Fitting a nanobody to a ferredoxin subunit

How do you grip a surface where greasy side chains lie among hydroxyls, charges and the backbone of exposed strands? A binder must cover the nonpolar parts without leaving polar groups stranded away from water. That is the problem at this site on the ferredoxin subunit of a non-heme iron oxygenase from Chloroflexota.

The target sequence is: MSDFRTIATTEQLPPGERIVVTVDENYIAVFNVGGTIYAIEDACTHDDGPLAEGMLIEDADNPKIECDRHGATFELKTGKPTFPAVVPIKRYPVRIEGNTIQIDVQSPY

The starting binder, a nanobody of 116 residues, is: QVQLQESGGGLVQAGGSLRLSCVASGRIDDSIIMVWFRQAPGKERKFVAAILSTILTYAESVKGRFTISRDNAKNTVHLQMNSLKPEDTAVYYCHSFDIITGPEYWGKGTQVTVSS

Computed backbone of the complex, before any changes:
């Protein structure tokens, strides 16, 4: 069962910006990449480093976030990692309703 | 119509702390998102921190240094600002938005100046 909860407004997250949100003890990094909102767990699966502090690598259709500790990257669309990480990062469903950004933290994928 | 009034700004040395307050004339409940924005001279206004019910949200650049909190009995939101840097220098604005009904309101701002 989905449970979308408002975590921010669109004014809080313009294109190119990122925020970190805590919902039900989940630490979530939220990125606006060219108008598309991605929500991922804010912990690198290799070393628990906060991914919101990492470098965004923009591919034309496949943006990635690079963990700033050992250089693992994660695709924002799929969670797919690169060495040294081997476990995908969790992603959360995102919905925009009016000017609210909503996330379902109960349905990671 | 809700009125918002910020206080607590001032001049502080880098590494120091300030505590901002925003008092609302109306009730702050679980449908009201209370937000701090800041604007440096010549720059666009940028998000700092927000609180909605128990959900806390921070700009990455202030995470770990700033803490937003709410005192519902006093209709007040606080921003505890620690480990201040010169780049934190800005006018800080309190903002409220009712996620159900839609009205939003802005305070007049309070100046924070961090010297090196």
């Amino acid at each position: 069962m989905s449970d979308f909860r408002t975590i921010a407004t669109t004014e809080q997250l313009p294109p190119g910006e990122r925020i970190v949100v805590t919902v039900d003890e989940n630490y979530i990094a939220v990125f606006n990449v060219g108008g598309t909102i991605y929500a991922i767990e804010d912990a690198c699966t290799h070393d628990d480093g906060p991914l919101a502090e990492g470098m965004l690598i923009e591919d034309a259709d496949n943006p990635k976030i690079e963990c700033d500790r050992h250089g693992a990257t994660f695709e924002l669309k799929t969670g797919k990692p690169t060495f040294p990480a081997v476990v995908p990062i969790k992603r959360y469903p995102v919905r925009i309703e009016g000017n609210t950004i909503q996330i379902d933290v109960q349905s990671p994928y | 119509q809700v009125q918002l009034q910020e206080s607590g700004g001032g001049l502080v040395q880098a590494g120091g702390s300030l505590r901002l307050s925003c008092v609302a004339s109306g009730r702050i409940d679980d449908s009201i998102i209370m937000v701090w924005f800041r604007q440096a001279p010549g720059k666009e206004r940028k998000f700092v921190a927000a609180i909605l019910s128990t959900i806390l949200t921070y700009a990455e650049s202030v995470k770990g240094r700033f803490t937003i909190s709410r005192d519902n009995a006093k209709n007040t939101v606080h921003l505890q600002m620690n480990s201040l840097k010169p780049e934190d220098t800005a006018v800080y604005y309190c903002h409220s938005f009712d996620i159900i009904t839609g009205p939003e309101y802005w305070g007049k701002g309070t100046q924070v100046t961090v010297s090196s």

All structures and binding effects here are computed, not measured. Numbering runs sequentially along each chain rather than by an antibody scheme.

At the start, binder Leu56 and Tyr58 in the CDR2 loop form backbone hydrogen bonds with target Thr22 and Val20, while CDR3 and the framework add side-chain contacts. Each round changes the binder and is compared with the working design, the best so far.

Round 1. Does p.Ile99Ser disrupt association with the target?

Prediction: Yes, severely. Ile99 in CDR3 rests against target Thr6 and Thr100, and with serine no reliable complex emerges. A small polar side chain probably cannot cover the threonines' carbon surfaces.

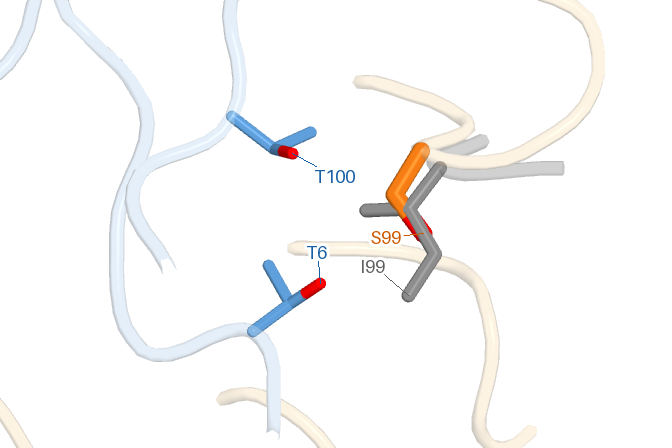
The p.Ile99Ser change by target Thr6 and Thr100, with the old side chain gray, the new one orange and target residues blue. Dashes in these pictures mark polar contacts in a single prediction; some don't hold up in repeat predictions, and the text doesn't count them.

Round 2. How is binding affected by p.Ile55Tyr?

Prediction: Very negatively. Ile55 in CDR2 meets target Ile7 and Val23, and tyrosine leaves the binder's placement uncertain. Its long, hydroxyl-tipped ring may fit this aliphatic patch poorly.

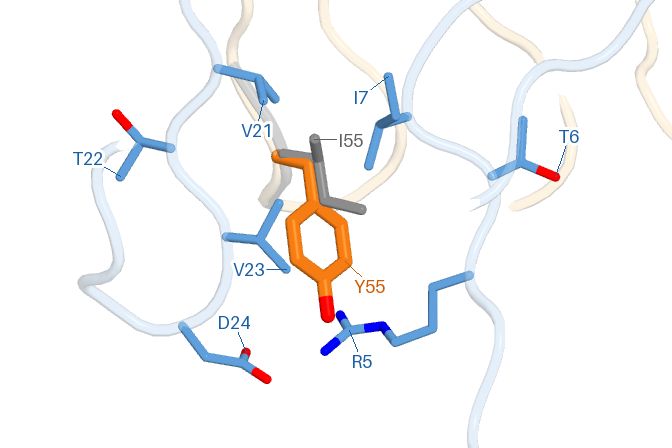
The p.Ile55Tyr variant overlaid on the earlier pose, near target Ile7 and Val23.

Round 3. Does the p.Thr57Val variant bind less well than the working design?

Prediction: No, it binds better. Thr57 in CDR2 hydrogen-bonds to the backbone of target Ile7 and touches target Ile19 and Val21. Valine gives up the bond but keeps both nonpolar contacts, and elsewhere binder Arg45 gains a salt bridge to target Glu11. A methyl in place of the hydroxyl plausibly suits these greasy neighbours. Val57 joins the working design.

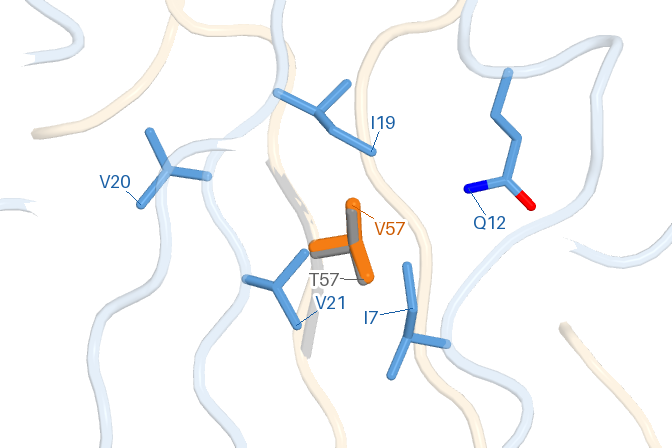
The p.Thr57Val change among target Ile7, Ile19 and Val21.

Round 4. Does p.Phe97Leu help or harm binding?

Prediction: It harms it greatly. Phe97 in CDR3 lies against target Thr9, whereas the leucine variant cannot be placed with confidence. Leucine is also hydrophobic, so the ring's breadth or shape seems to matter.

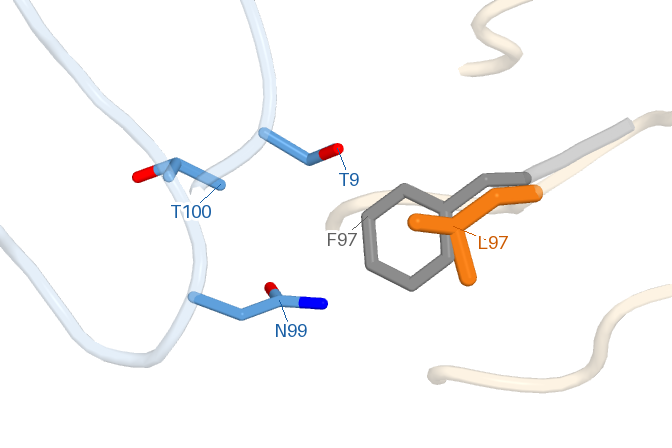
The p.Phe97Leu change beside target Thr9, Asn99 and Thr100.

Round 5. Is p.Ile99Gln affinity-enhancing, affinity-reducing or neutral?

Prediction: Strongly affinity-reducing. Binder Ile99 now leans on target Thr6, and glutamine yields no dependable arrangement. Since a longer polar residue fares like serine, length alone appears not to replace that contact.

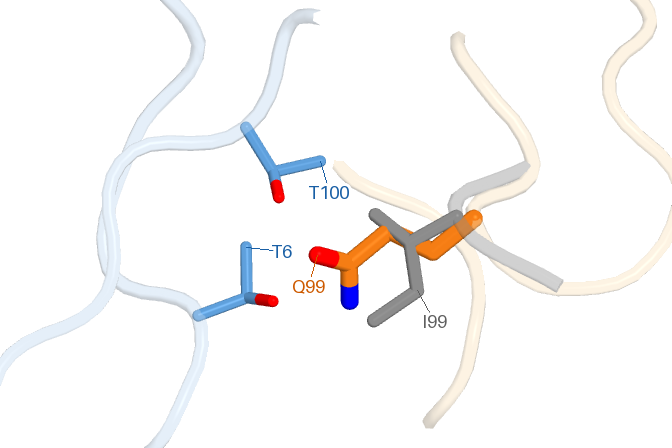
The p.Ile99Gln variant overlaid on the earlier pose, by target Thr6.

Round 6. In which direction does p.Leu52Gly shift affinity?

Prediction: Downward; affinity likely drops sharply. Leu52 in CDR2 also covers target Thr6, and with glycine the docking becomes uncertain. Glycine removes the side chain and may loosen the loop too.

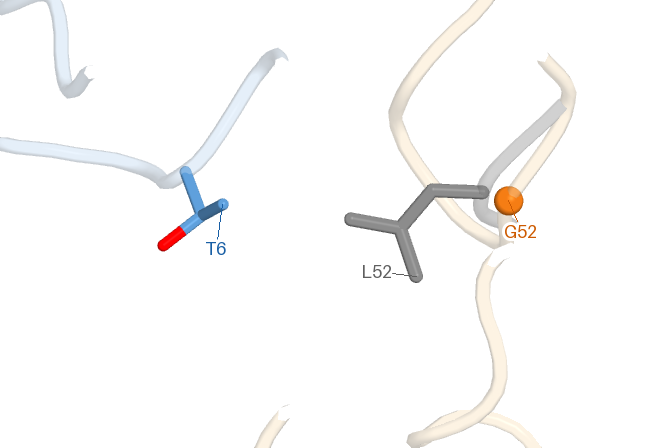
The p.Leu52Gly variant overlaid on the earlier pose, by target Thr6.

Round 7. Does p.Ile99Val disrupt association?

Prediction: Yes, severely. Valine keeps isoleucine's branching and nonpolar character, yet no convincing complex results. The one missing carbon may be what reaches target Thr6.

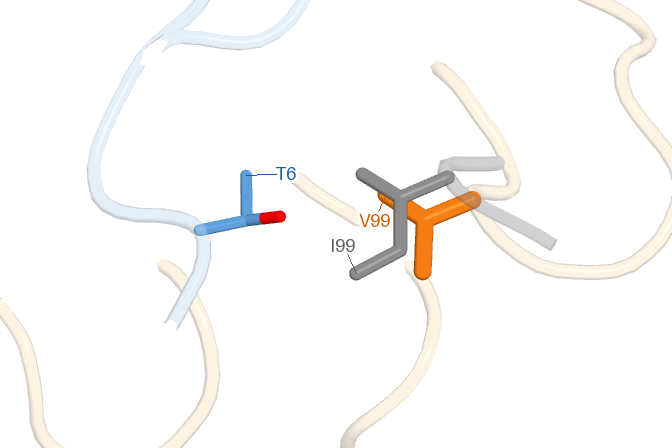
The p.Ile99Val variant overlaid on the earlier pose, by target Thr6.

Round 8. How is binding affected by p.Ile33Leu?

Prediction: Negatively. Ile33 in CDR1 only grazes target Thr6, Thr9 and Gln12. Leucine brushes just the last two, and the salt bridge from binder Arg45 to target Glu11 disappears. Moving the branch point seems to loosen an already marginal fit.

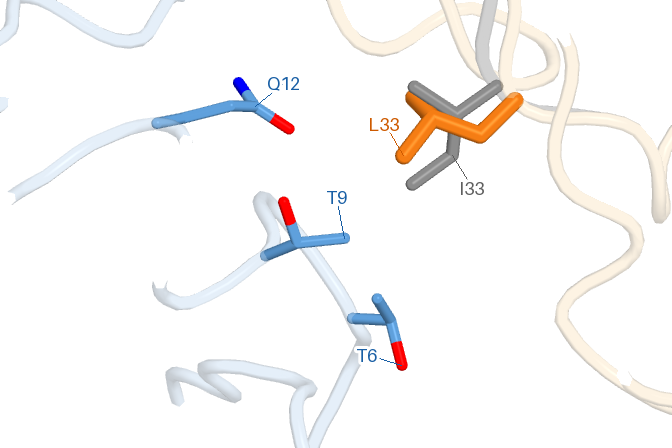
The p.Ile33Leu change near target Thr6, Thr9 and Gln12.

Round 9. Does the p.Ala50Tyr variant bind less well than the working design?

Prediction: Yes, far less well. Ala50 in CDR2 lightly touches target Gln12, and tyrosine leaves no trustworthy binding geometry. There is probably too little room for a ring.

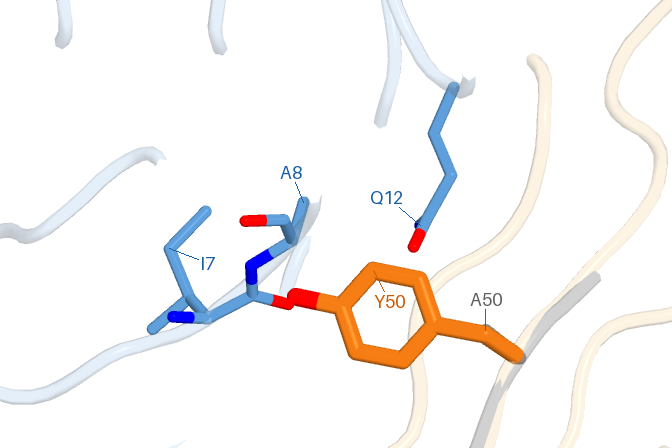
The p.Ala50Tyr variant overlaid on the earlier pose, near target Ile7, Ala8 and Gln12.

Round 10. Does p.Leu52Thr help or harm binding?

Prediction: It harms it greatly. Leucine's contact with target Thr6 gives way to an uncertain placement. Taken with glycine, the shorter, more polar threonine suggests that this position needs leucine's nonpolar reach.

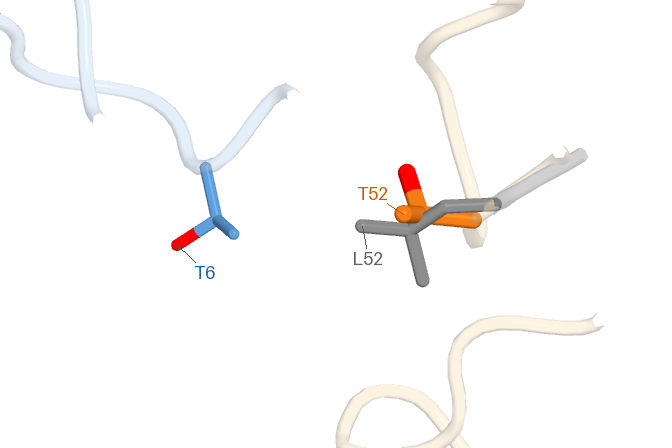
The p.Leu52Thr change beside target Thr6.

Round 11. With Val57 present, is p.Ile55Tyr affinity-enhancing, affinity-reducing or neutral?

Prediction: Strongly affinity-reducing. Replacing the isoleucine against target Ile7 and Val23 again leaves the complex ill defined. The improvement nearby does not rescue tyrosine, which points to a local mismatch.

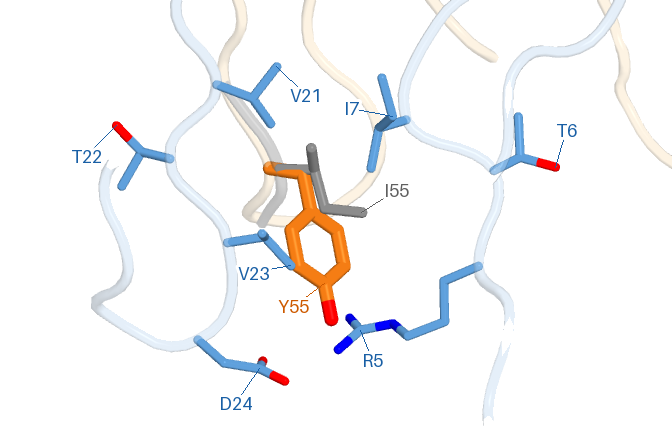
The p.Ile55Tyr variant overlaid on the earlier pose, near target Ile7, Val21 and Val23.

Round 12. In which direction does p.Val35Thr shift affinity?

Prediction: Downward; affinity likely drops sharply. Val35 in CDR1 only skims target Gln12, yet the threonine variant has no reliable docking. So faint a contact does not explain the loss, though a hydroxyl might disturb the binder's own packing.

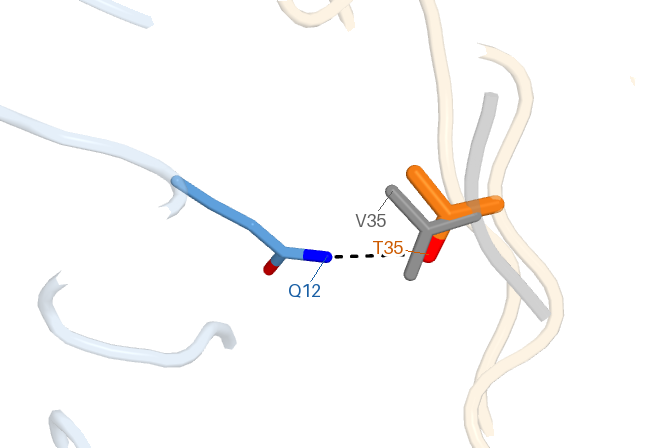
The p.Val35Thr change near target Gln12.

Round 13. Does p.Ile33Phe disrupt association?

Prediction: No, association is strongly promoted. Where isoleucine grazes target Thr6, Thr9 and Gln12, phenylalanine presses against target Ile7, Ala8, Thr9 and Gln12. The broad ring apparently fills a gap that neither isoleucine nor leucine can. Phe33 is carried forward with Val57.

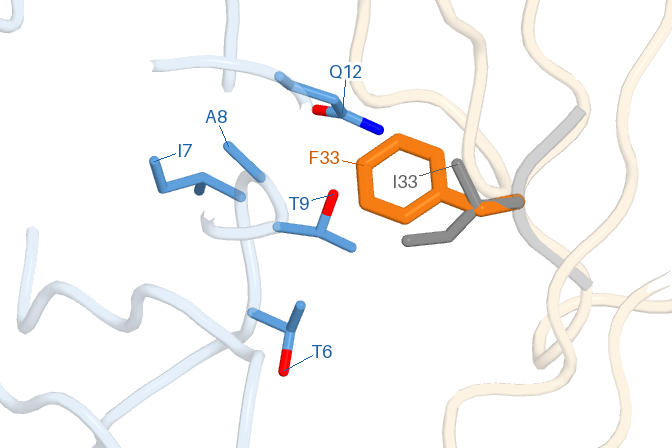
The p.Ile33Phe change among target Thr6, Ile7, Ala8, Thr9 and Gln12.

Round 14. How is binding affected by p.Glu104Ser?

Prediction: It isn't, really. Glu104 in CDR3 sits near target Glu11, another negative charge, while serine makes no lasting contact. Water or the binder's Arg45 may already soften the repulsion. The working design keeps Glu104.

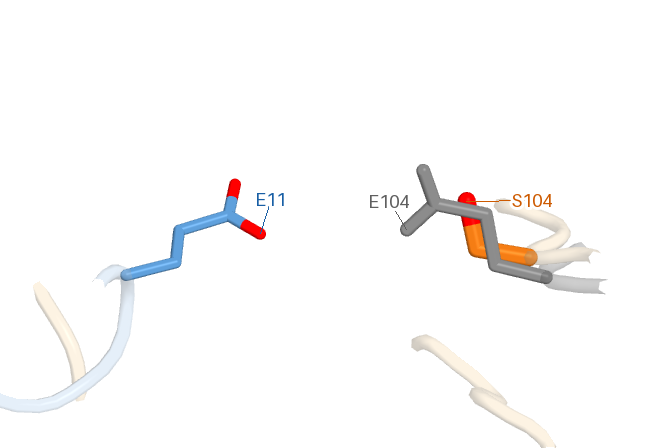
The p.Glu104Ser change near target Glu11.

Round 15. Does the p.Gly102Glu variant bind less well than the working design?

Prediction: No, about as well. Neither residue at this CDR3 position stays in contact with the target, so the added charge probably faces water. Gly102 stays.

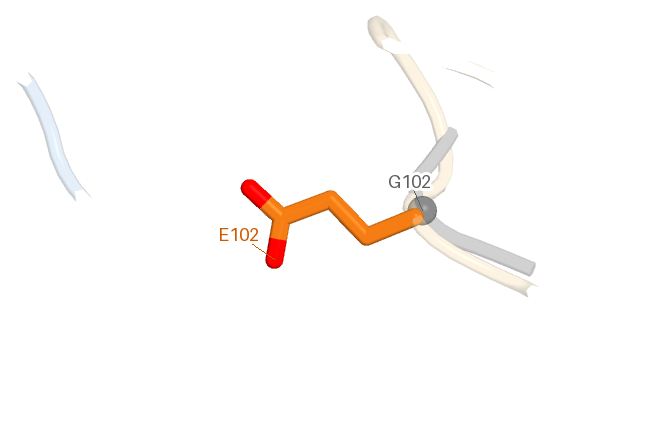
The p.Gly102Glu change, with no target residue close enough to draw.

Round 16. Does p.Ala59Glu help or harm binding?

Prediction: It harms it greatly. Ala59 in CDR2 brushes target Arg18 and Ile19, whereas glutamate brings its negative charge near target Glu17. Repulsion, perhaps with crowding beside the backbone pairing, is a likely cause. Ala59 stays.

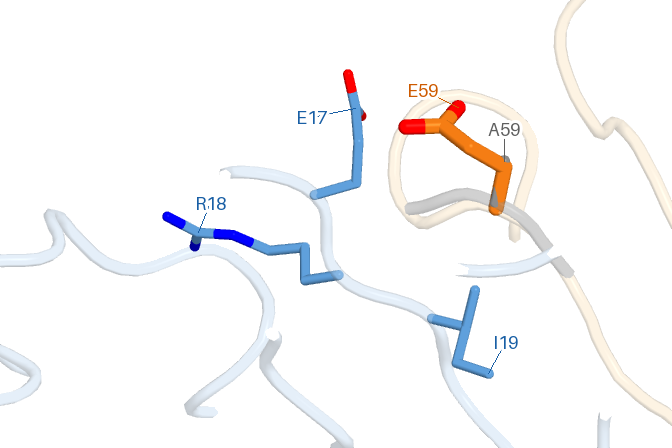
The p.Ala59Glu change beside target Glu17, Arg18 and Ile19.

The best design overall is p.Ile33Phe + p.Thr57Val, predicted to bind far better than the starting nanobody through a confidently modelled interface.

Its sequence is: QVQLQESGGGLVQAGGSLRLSCVASGRIDDSIFMVWFRQAPGKERKFVAAILSTILVYAESVKGRFTISRDNAKNTVHLQMNSLKPEDTAVYYCHSFDIITGPEYWGKGTQVTVSS

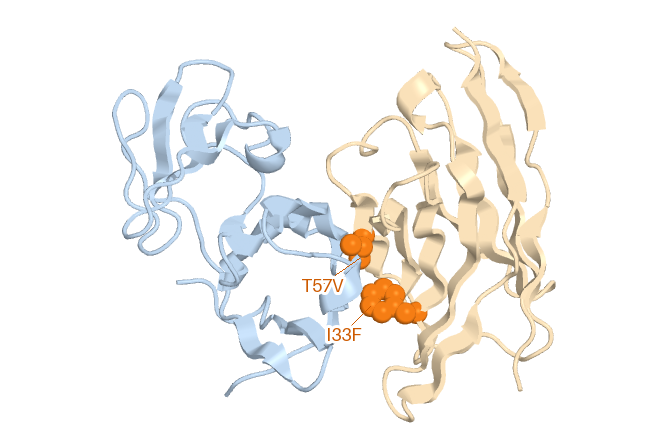
The final complex, with the target pale blue, the binder pale orange and the side chains of p.Ile33Phe + p.Thr57Val as orange spheres.

What does this target want from a binder? The predictions favor closely fitted nonpolar side chains around the backbone pairing of binder Leu56 and Tyr58. That means aromatic rings at binder positions 33 and 97 around target Thr9, binder Leu52 and Ile99 over target Thr6, binder Ile55 against target Ile7 and Val23, and binder Val57 against target Ile19 and Val21. Framework residues Phe37, Arg45, Phe47, Glu60 and Lys63 add modelled contacts, though no round tests them.

On the binder, the predictions disfavor shrinking positions 52, 97 or 99, the polar replacements tried at 35, 52 and 99, leucine at 33, tyrosine at 50 or 55, and glutamate at 59. The charge changes at 102 and 104 matter little. A light contact does not by itself mean spare room: a ring is favored at 33 but strongly disfavored at 50.